# Binding a cysteine-rich CPXCG protein, swap by swap

The binder covers the edge of a target β-strand, the hydrophobic side chains around it, a cysteine-bearing loop at one end and an acidic loop at the other. The target is a cysteine-rich CPXCG protein from Gammaproteobacteria, and the binder is a 90-residue miniprotein. All structures and binding effects here are computed, and none is measured.

Target sequence: MNPIETLRLDCPWCAAPIDIDVDISPGNQSYVEDCQVCCAPMVVTVRLDEDPDAELLVTLAREGD

Starting binder: SRPMAEAFRREFERVLGKEAEVVARPLEHGVELRLIVREPGEPYPKIMILTLERLESGKYRLALAHAIGFSESEAVRAHEEFEKLLKRLN

The two are predicted to dock like this:
């Protein structure tokens, strides 16, 4: 039931493959997380669909863009 | 499939007003589409990744979308239009 989703994404700053753990229980959210490779700040945005089989949209952007 | 991938690429270009590439990768129960936009002067492309899950009916659902490098508004707009496109293709 604890909805931690681990996603394998590329950092928008350095392109390194990184793992992002997202707790979807708060619902729609936006926060800053530093890349574990290059340490640059990424804006993580989470959007949830309210359909029965919840659809997840995760966006990684460079902070300041 | 290649026709589906091309449809998503065209829709992405329409929504963003920018040229895009698509790379399709088969999954056990679906397909992954990587939609790629290269900006002049940027070292890395912006990428939107769609996980399309094949249902027992043979139709697809958009199970997961990731957007790297795009603004939130760009990603949300594209995602909304992809849902509409998928309904038309199903």
């Amino acid at each position: 039931m604890n909805p931690i989703e681990t996603l394998r994404l590329d950092c928008p700053w350095c392109a390194a493959p990184i793992d992002i753990d997202v707790d979807i229980s708060p619902g729609n959210q936006s926060y800053v997380e530093d890349c574990q490779v290059c340490c640059a700040p990424m804006v993580v945005t989470v959007r949830l669909d309210e359909d029965p089989d919840a659809e997840l949209l995760v966006t990684l952007a460079r902070e300041g863009d | 499939s290649r026709p589906m991938a091309e449809a998503f690429r065209r829709e992405f270009e329409r929504v963003l007003g920018k040229e895009a590439e698509v790379v399709a990768r088969p999954l056990e129960h679906g397909v992954e589409l990587r939609l790629i936009v290269r900006e002049p002067g940027e070292p890395y492309p912006k990428i939107m990744i769609l996980t399309l899950e094949r249902l027992e009916s043979g139709k697809y659902r958009l199970a997961l979308a990731h957007a790297i490098g795009f603004s939130e508004s760009e990603a949300v707009r594209a995602h909304e239009e992809f849902e509409k496109l998928l309904k038309r293709l199903n």

The binder's fifth strand pairs with target Leu56 and Val58 through backbone hydrogen bonds that continue to Leu60, and its second helix lies alongside. Each mutant is built on the running best and compared with it, beginning with the starting binder.

## The pairing strand and the adjoining helix

Is His66Val a neutral change as far as binding goes? No, it is predicted to be highly beneficial. His66, on the pairing strand, lies against target Leu7 and Leu9, while valine touches only Leu9. The gain probably reflects fit, since valine favors strands and suits leucine neighbors better than polar histidine does. This mutant becomes the running best.

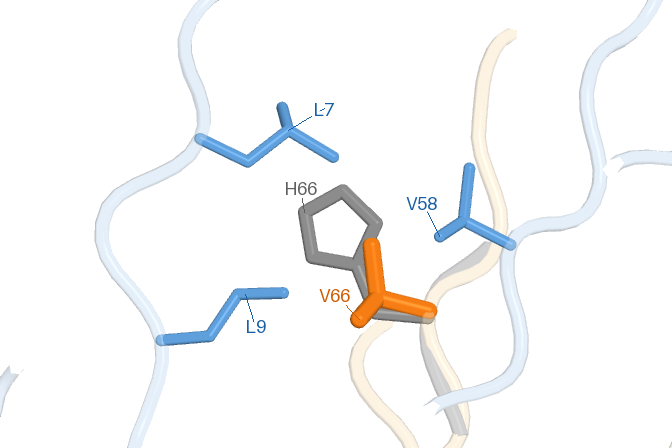
His66Val beside target Leu7, Leu9 and Val58, with the old side chain gray, the new one orange and target residues blue. In every panel, a dashed line is a polar contact in that particular model; the text goes by what most predictions agree on, which may be fewer bonds.

Hypothetically, would Ala67Leu, Phe70Asp and Glu72Asp together make binding worse or better? Much worse, by prediction. Strand position 67 keeps its backbone bonds but loses target Thr59, while helix position 72 trades contact with target Thr45 for a hydrogen bond to Thr59. In the loop between them, Asp70 replaces a loosely contacting phenylalanine and approaches target Asp65. Repulsion there may contribute, though no swap is isolated.

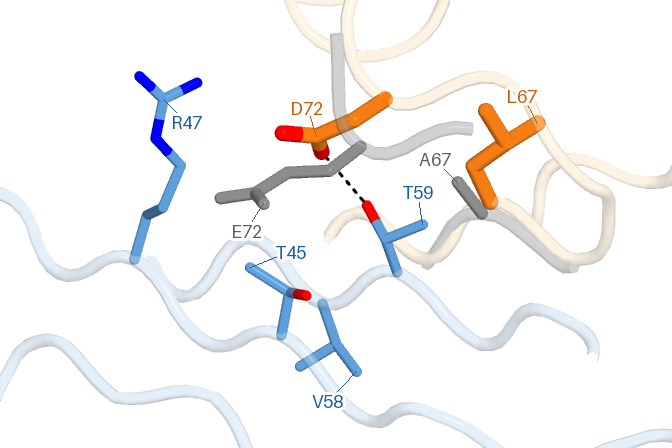
Ala67Leu and Glu72Asp with target Thr45, Arg47, Val58 and Thr59.

Good or bad for binding: Glu72Met? Bad, in the model. Methionine keeps the contact with target Thr45 and adds Thr59, but binder Val76 loses its hold on target Arg47. An acidic side chain may suit the surroundings of that arginine better than a hydrophobic one.

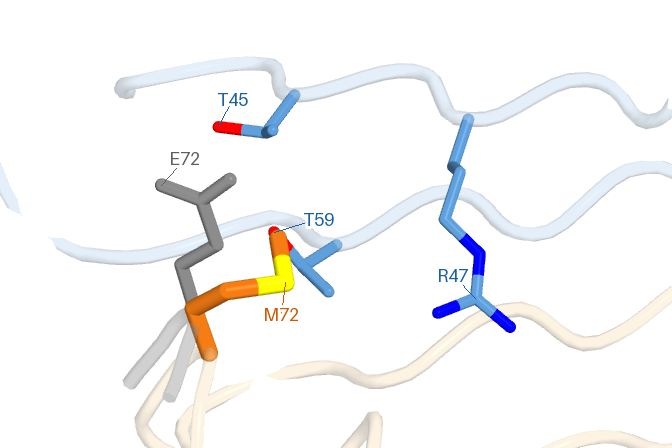
Glu72Met with target Thr45, Arg47 and Thr59.

## Along the helix face

How would binding shift if the binder took on Glu83Lys? It is predicted to strengthen. Glu83 sits near two like charges, target Asp49 and Glu55. Lysine instead forms a salt bridge with target Asp49 and rests against Asp51 and Ala54, plausibly relieving repulsion at the acidic loop. The swap joins His66Val in the running best.

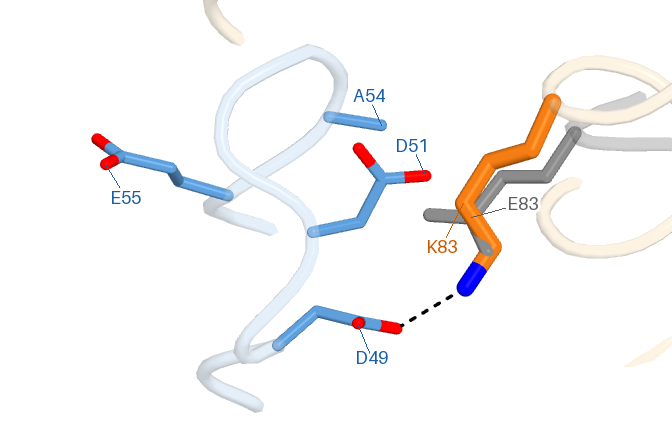
Glu83Lys with target Asp49, Asp51, Ala54 and Glu55.

Is Ala75Ile neutral for binding? No, it is computed to be very detrimental. Ala75 nestles against target Leu57, and isoleucine also reaches Thr59, which binder Ala67 stops touching. The branched side chain may crowd the space between helix and strand.

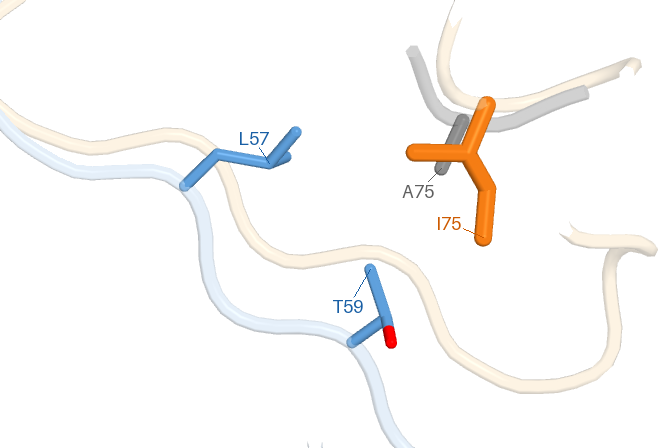
Ala75Ile with target Leu57 and Thr59.

## The loops and the sheet between them

Would Tyr44Ile, Gly69Met and Glu72Asp make this binder worse or better? Neither, as predicted binding stays about level. Loop position 44 gives up target Trp13 and Cys14, keeps Ala15 and gains Pro12. Met69 adds packing on target Pro12 and Arg62, and Asp72 exchanges target Thr45 for a salt bridge with Arg47. Gains and losses may cancel, and the swaps are not kept.

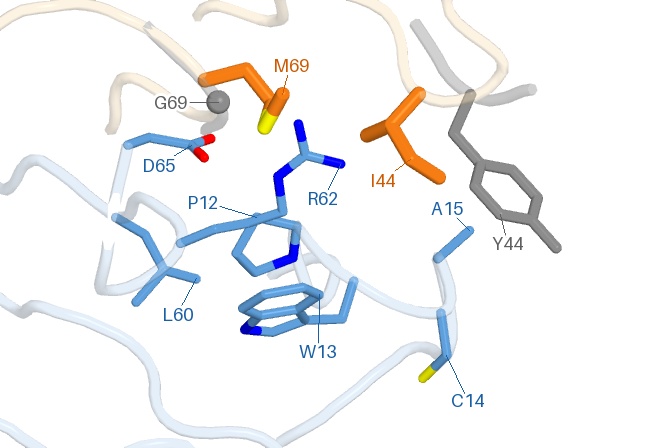
Tyr44Ile and Gly69Met with target Pro12, Trp13, Cys14, Ala15, Leu60 and Arg62.

Good or bad for binding: Leu62Met with Ala65Ile and Ala67Ile? Very bad, according to the prediction. Met62 makes the same contacts as leucine. Both isoleucines preserve the strand pairing but press on target Leu57, while binder Ala75 loses that residue and Glu72 loses target Thr45. Their combined bulk may push the helix away.

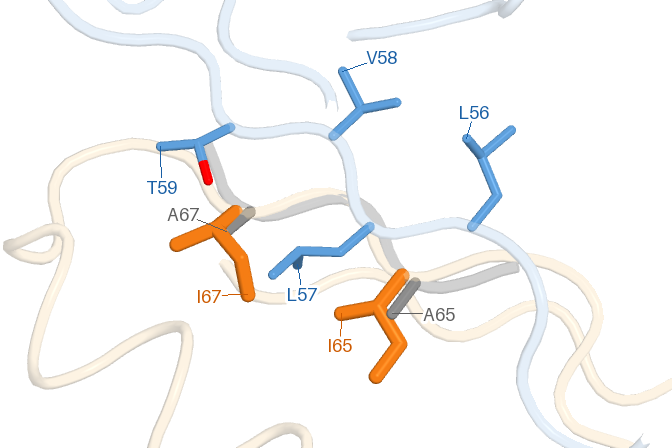
Ala65Ile and Ala67Ile with target Leu56, Leu57, Val58 and Thr59.

How would binding respond to Tyr44Met, Arg61Lys and Leu86Arg? It is expected to weaken. Met44 retains only target Ala15 of the tyrosine's partners. Lys61, on the fourth strand, keeps the salt bridge to target Glu55 but loses the hydrogen bond to the Pro52 backbone. On the helix, Arg86 gains salt bridges with target Asp51 and Asp53, apparently without making up the difference.

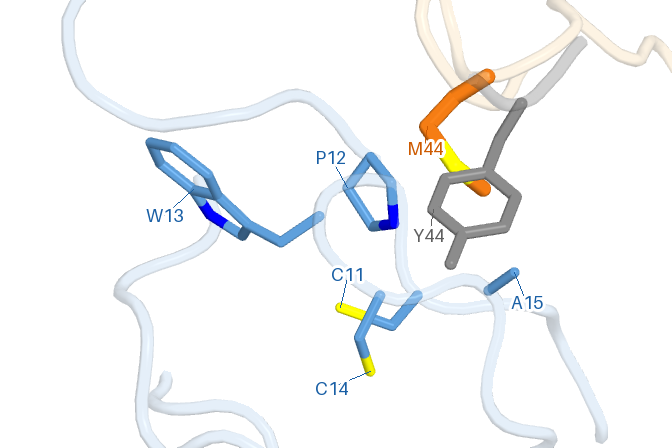
Tyr44Met with target Cys11, Pro12, Trp13, Cys14 and Ala15.

Is Met48Trp a neutral change for binding? Yes, roughly neutral in the model. Met48, on the third strand, only grazes target Leu57, whereas tryptophan rests on it. Losses elsewhere, including the salt bridge from binder Glu42 to target Arg62, may offset this. The running best keeps methionine.

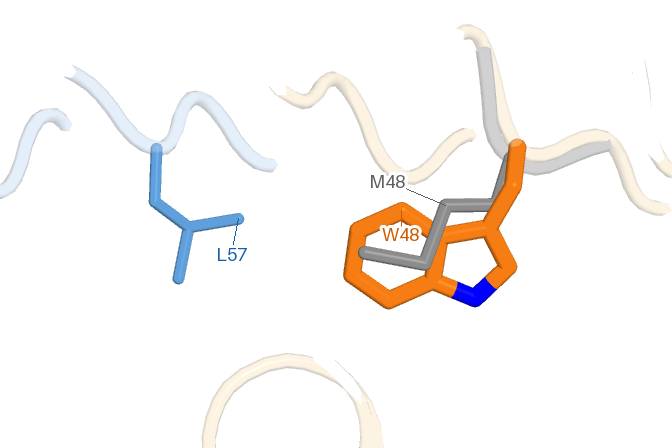
Met48Trp with target Leu57.

## In and around the acidic loop

Hypothetically, would Glu42Asp, Arg61Glu and Glu80Arg make binding worse or better? Far worse, the prediction says. Asp42 still pairs with target Arg62, and Arg80 removes a like charge near target Asp49 without finding a steady partner. Glu61 loses the arginine's contacts with target Pro52, Asp53 and Glu55, and binder Leu62 lets go of the same loop. An acid facing acids is a plausible cause, though it is not tested alone.

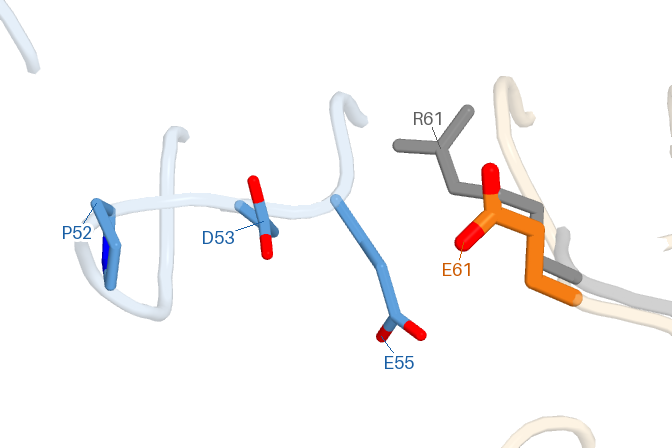
Arg61Glu with target Pro52, Asp53 and Glu55.

Good or bad for binding: Val76Glu? Neither, by prediction. This helix position switches from packing against target Arg47 to forming a salt bridge with it. The two interactions seem to be of similar value here, and valine stays.

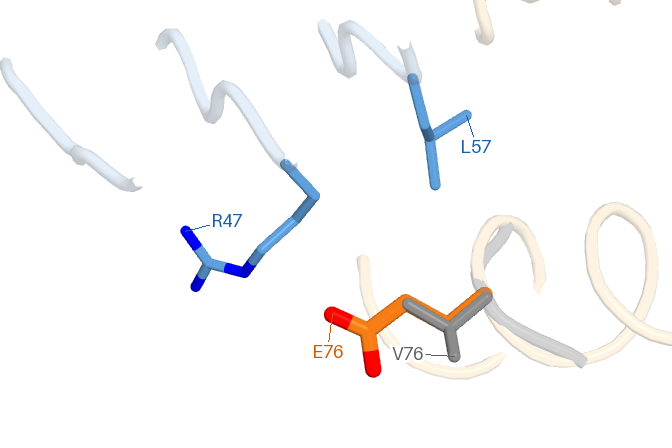
Val76Glu with target Arg47 and Leu57.

How would binding shift with Lys83Ala? It is predicted to hold about steady. Alanine loses the salt bridge to target Asp49 and merely brushes Asp51 and Ala54, while binder Glu80 no longer sits close to target Asp49. This suggests that Glu83Lys helps mostly by removing the glutamate. The running best retains lysine.

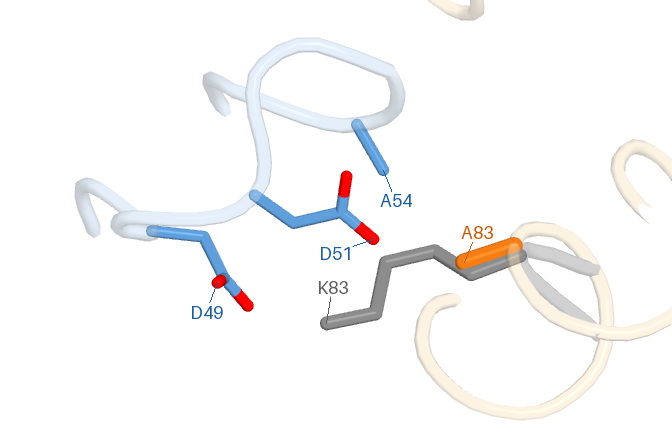
Lys83Ala with target Asp49, Asp51 and Ala54.

## The paired strands and their flanks

Is Gly69Trp neutral as far as binding goes? No, it is predicted to be strongly detrimental. Just past the pairing strand, tryptophan keeps the backbone bond to target Leu60 and adds packing and a hydrogen bond to Pro12. Binder Glu42 loses its salt bridge, but that also happens with the neutral Met48Trp, so the contacts explain little. Since methionine is tolerated here in combination, the large, rigid ring may be the difficulty.

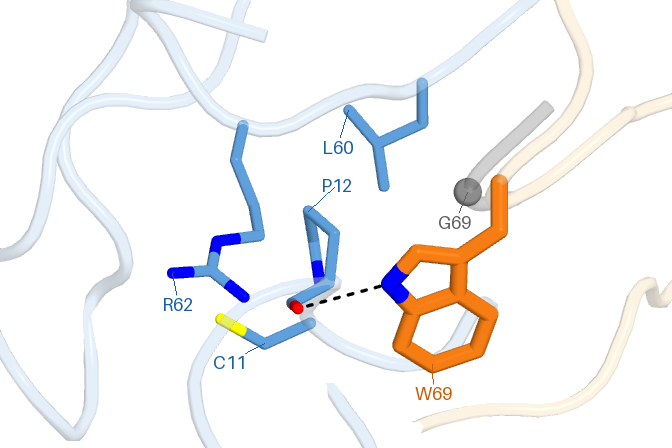
Gly69Trp with target Cys11, Pro12, Leu60 and Arg62.

Would Ala65Trp make this binder worse or better at binding? Much worse, in the model. The backbone bonds to target Leu56 and Val58 survive, but the ring settles on target Leu57 and binder Ala75 loses its contact there. As in the mutant containing Ala65Ile, bulk on the strand appears to compete with the helix for room.

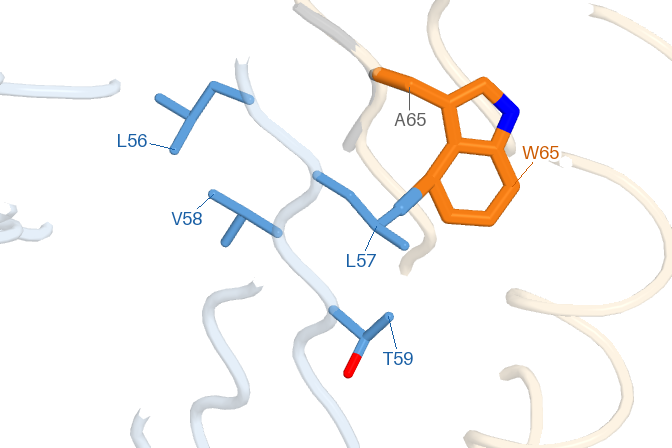
Ala65Trp with target Leu56, Leu57, Val58 and Thr59.

Good or bad for binding: Ile68Thr? Bad, as computed. Ile68 reaches from the pairing strand across target Leu9, Asp10 and Pro12. Threonine gains a hydrogen bond to the target's Asp10 backbone but loses Leu9, suggesting that hydrophobic coverage matters more here than an added polar bond.

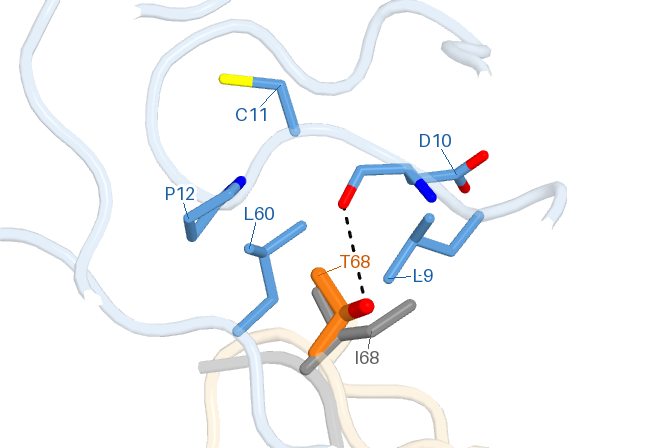
Ile68Thr with target Leu9, Asp10, Cys11, Pro12 and Leu60.

How would binding shift if the binder took on Arg61Thr? Little or no shift is predicted. Threonine still touches target Asp53 but gives up the hydrogen bond to Pro52 and the salt bridge to Glu55. Those bonds seem dispensable, which fits repulsion as an explanation for the mutant containing Arg61Glu. Arginine stays in the running best.

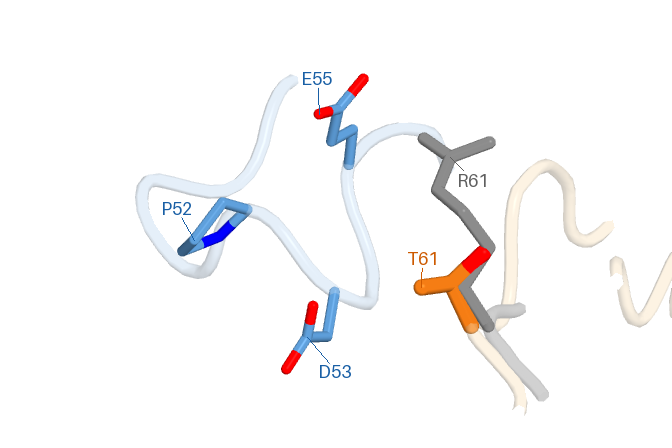
Arg61Thr with target Pro52, Asp53 and Glu55.

Are Tyr44Val, Ala63Pro and His79Val together neutral for binding? No, they are predicted to be beneficial. Val44 covers target Trp13, Cys14 and Ala15 as tyrosine does, and Val79 keeps the helix against target Leu57 with a less polar side chain. Where Ala63 only skims target Leu56, Pro63 makes a backbone hydrogen bond with it and leans on target Glu55. Proline may steady the loop leading into the pairing strand, but the credit cannot be divided. All three swaps are carried forward.

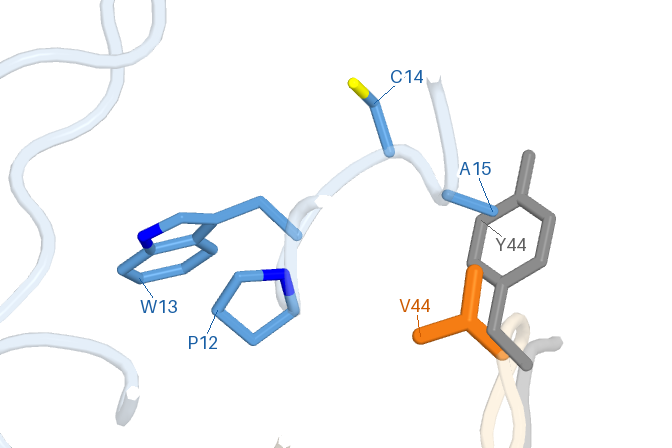
Tyr44Val with target Pro12, Trp13, Cys14 and Ala15.

## The whole interface

The overall best design carries Tyr44Val, Ala63Pro, His66Val, His79Val and Glu83Lys. It is predicted to bind far better than the start, and its interface is modelled with confidence.

Final binder: SRPMAEAFRREFERVLGKEAEVVARPLEHGVELRLIVREPGEPVPKIMILTLERLESGKYRLPLAVAIGFSESEAVRAVEEFKKLLKRLN

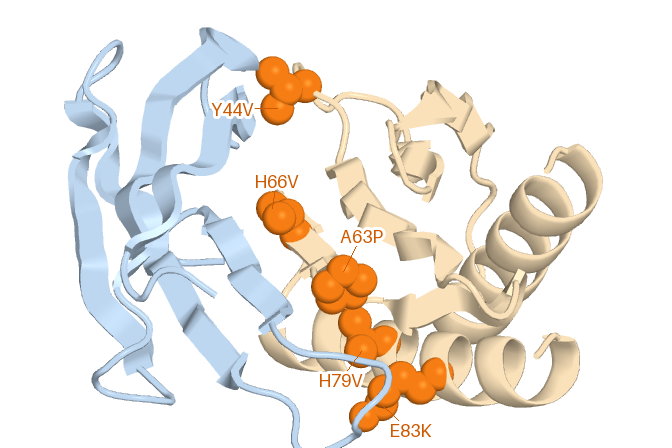
The final complex, with the target pale blue, the binder pale orange and side chains that differ from the start as orange spheres.

The predictions favor a binder whose backbone, from position 63 to 69, pairs with target Leu56, Val58 and Leu60. One face of this strand wants branched hydrophobic residues, Val66 and Ile68, against target Leu9, with polar alternatives faring worse. On the other face, by target Leu57 and Thr59, alanine is favored at binder positions 65, 67 and 75. Every mutant that enlarges one of them fares far worse, even when it adds contacts.

Around this core, the predictions favor an acid over methionine at binder position 72, either valine or glutamate at 76, and Val44, Pro63 and Val79 as a set. They argue against tryptophan at 69. Facing the target's acidic loop, they favor keeping negative charge away from binder position 83 and probably 61, although a small uncharged residue at either serves about as well as a positive one.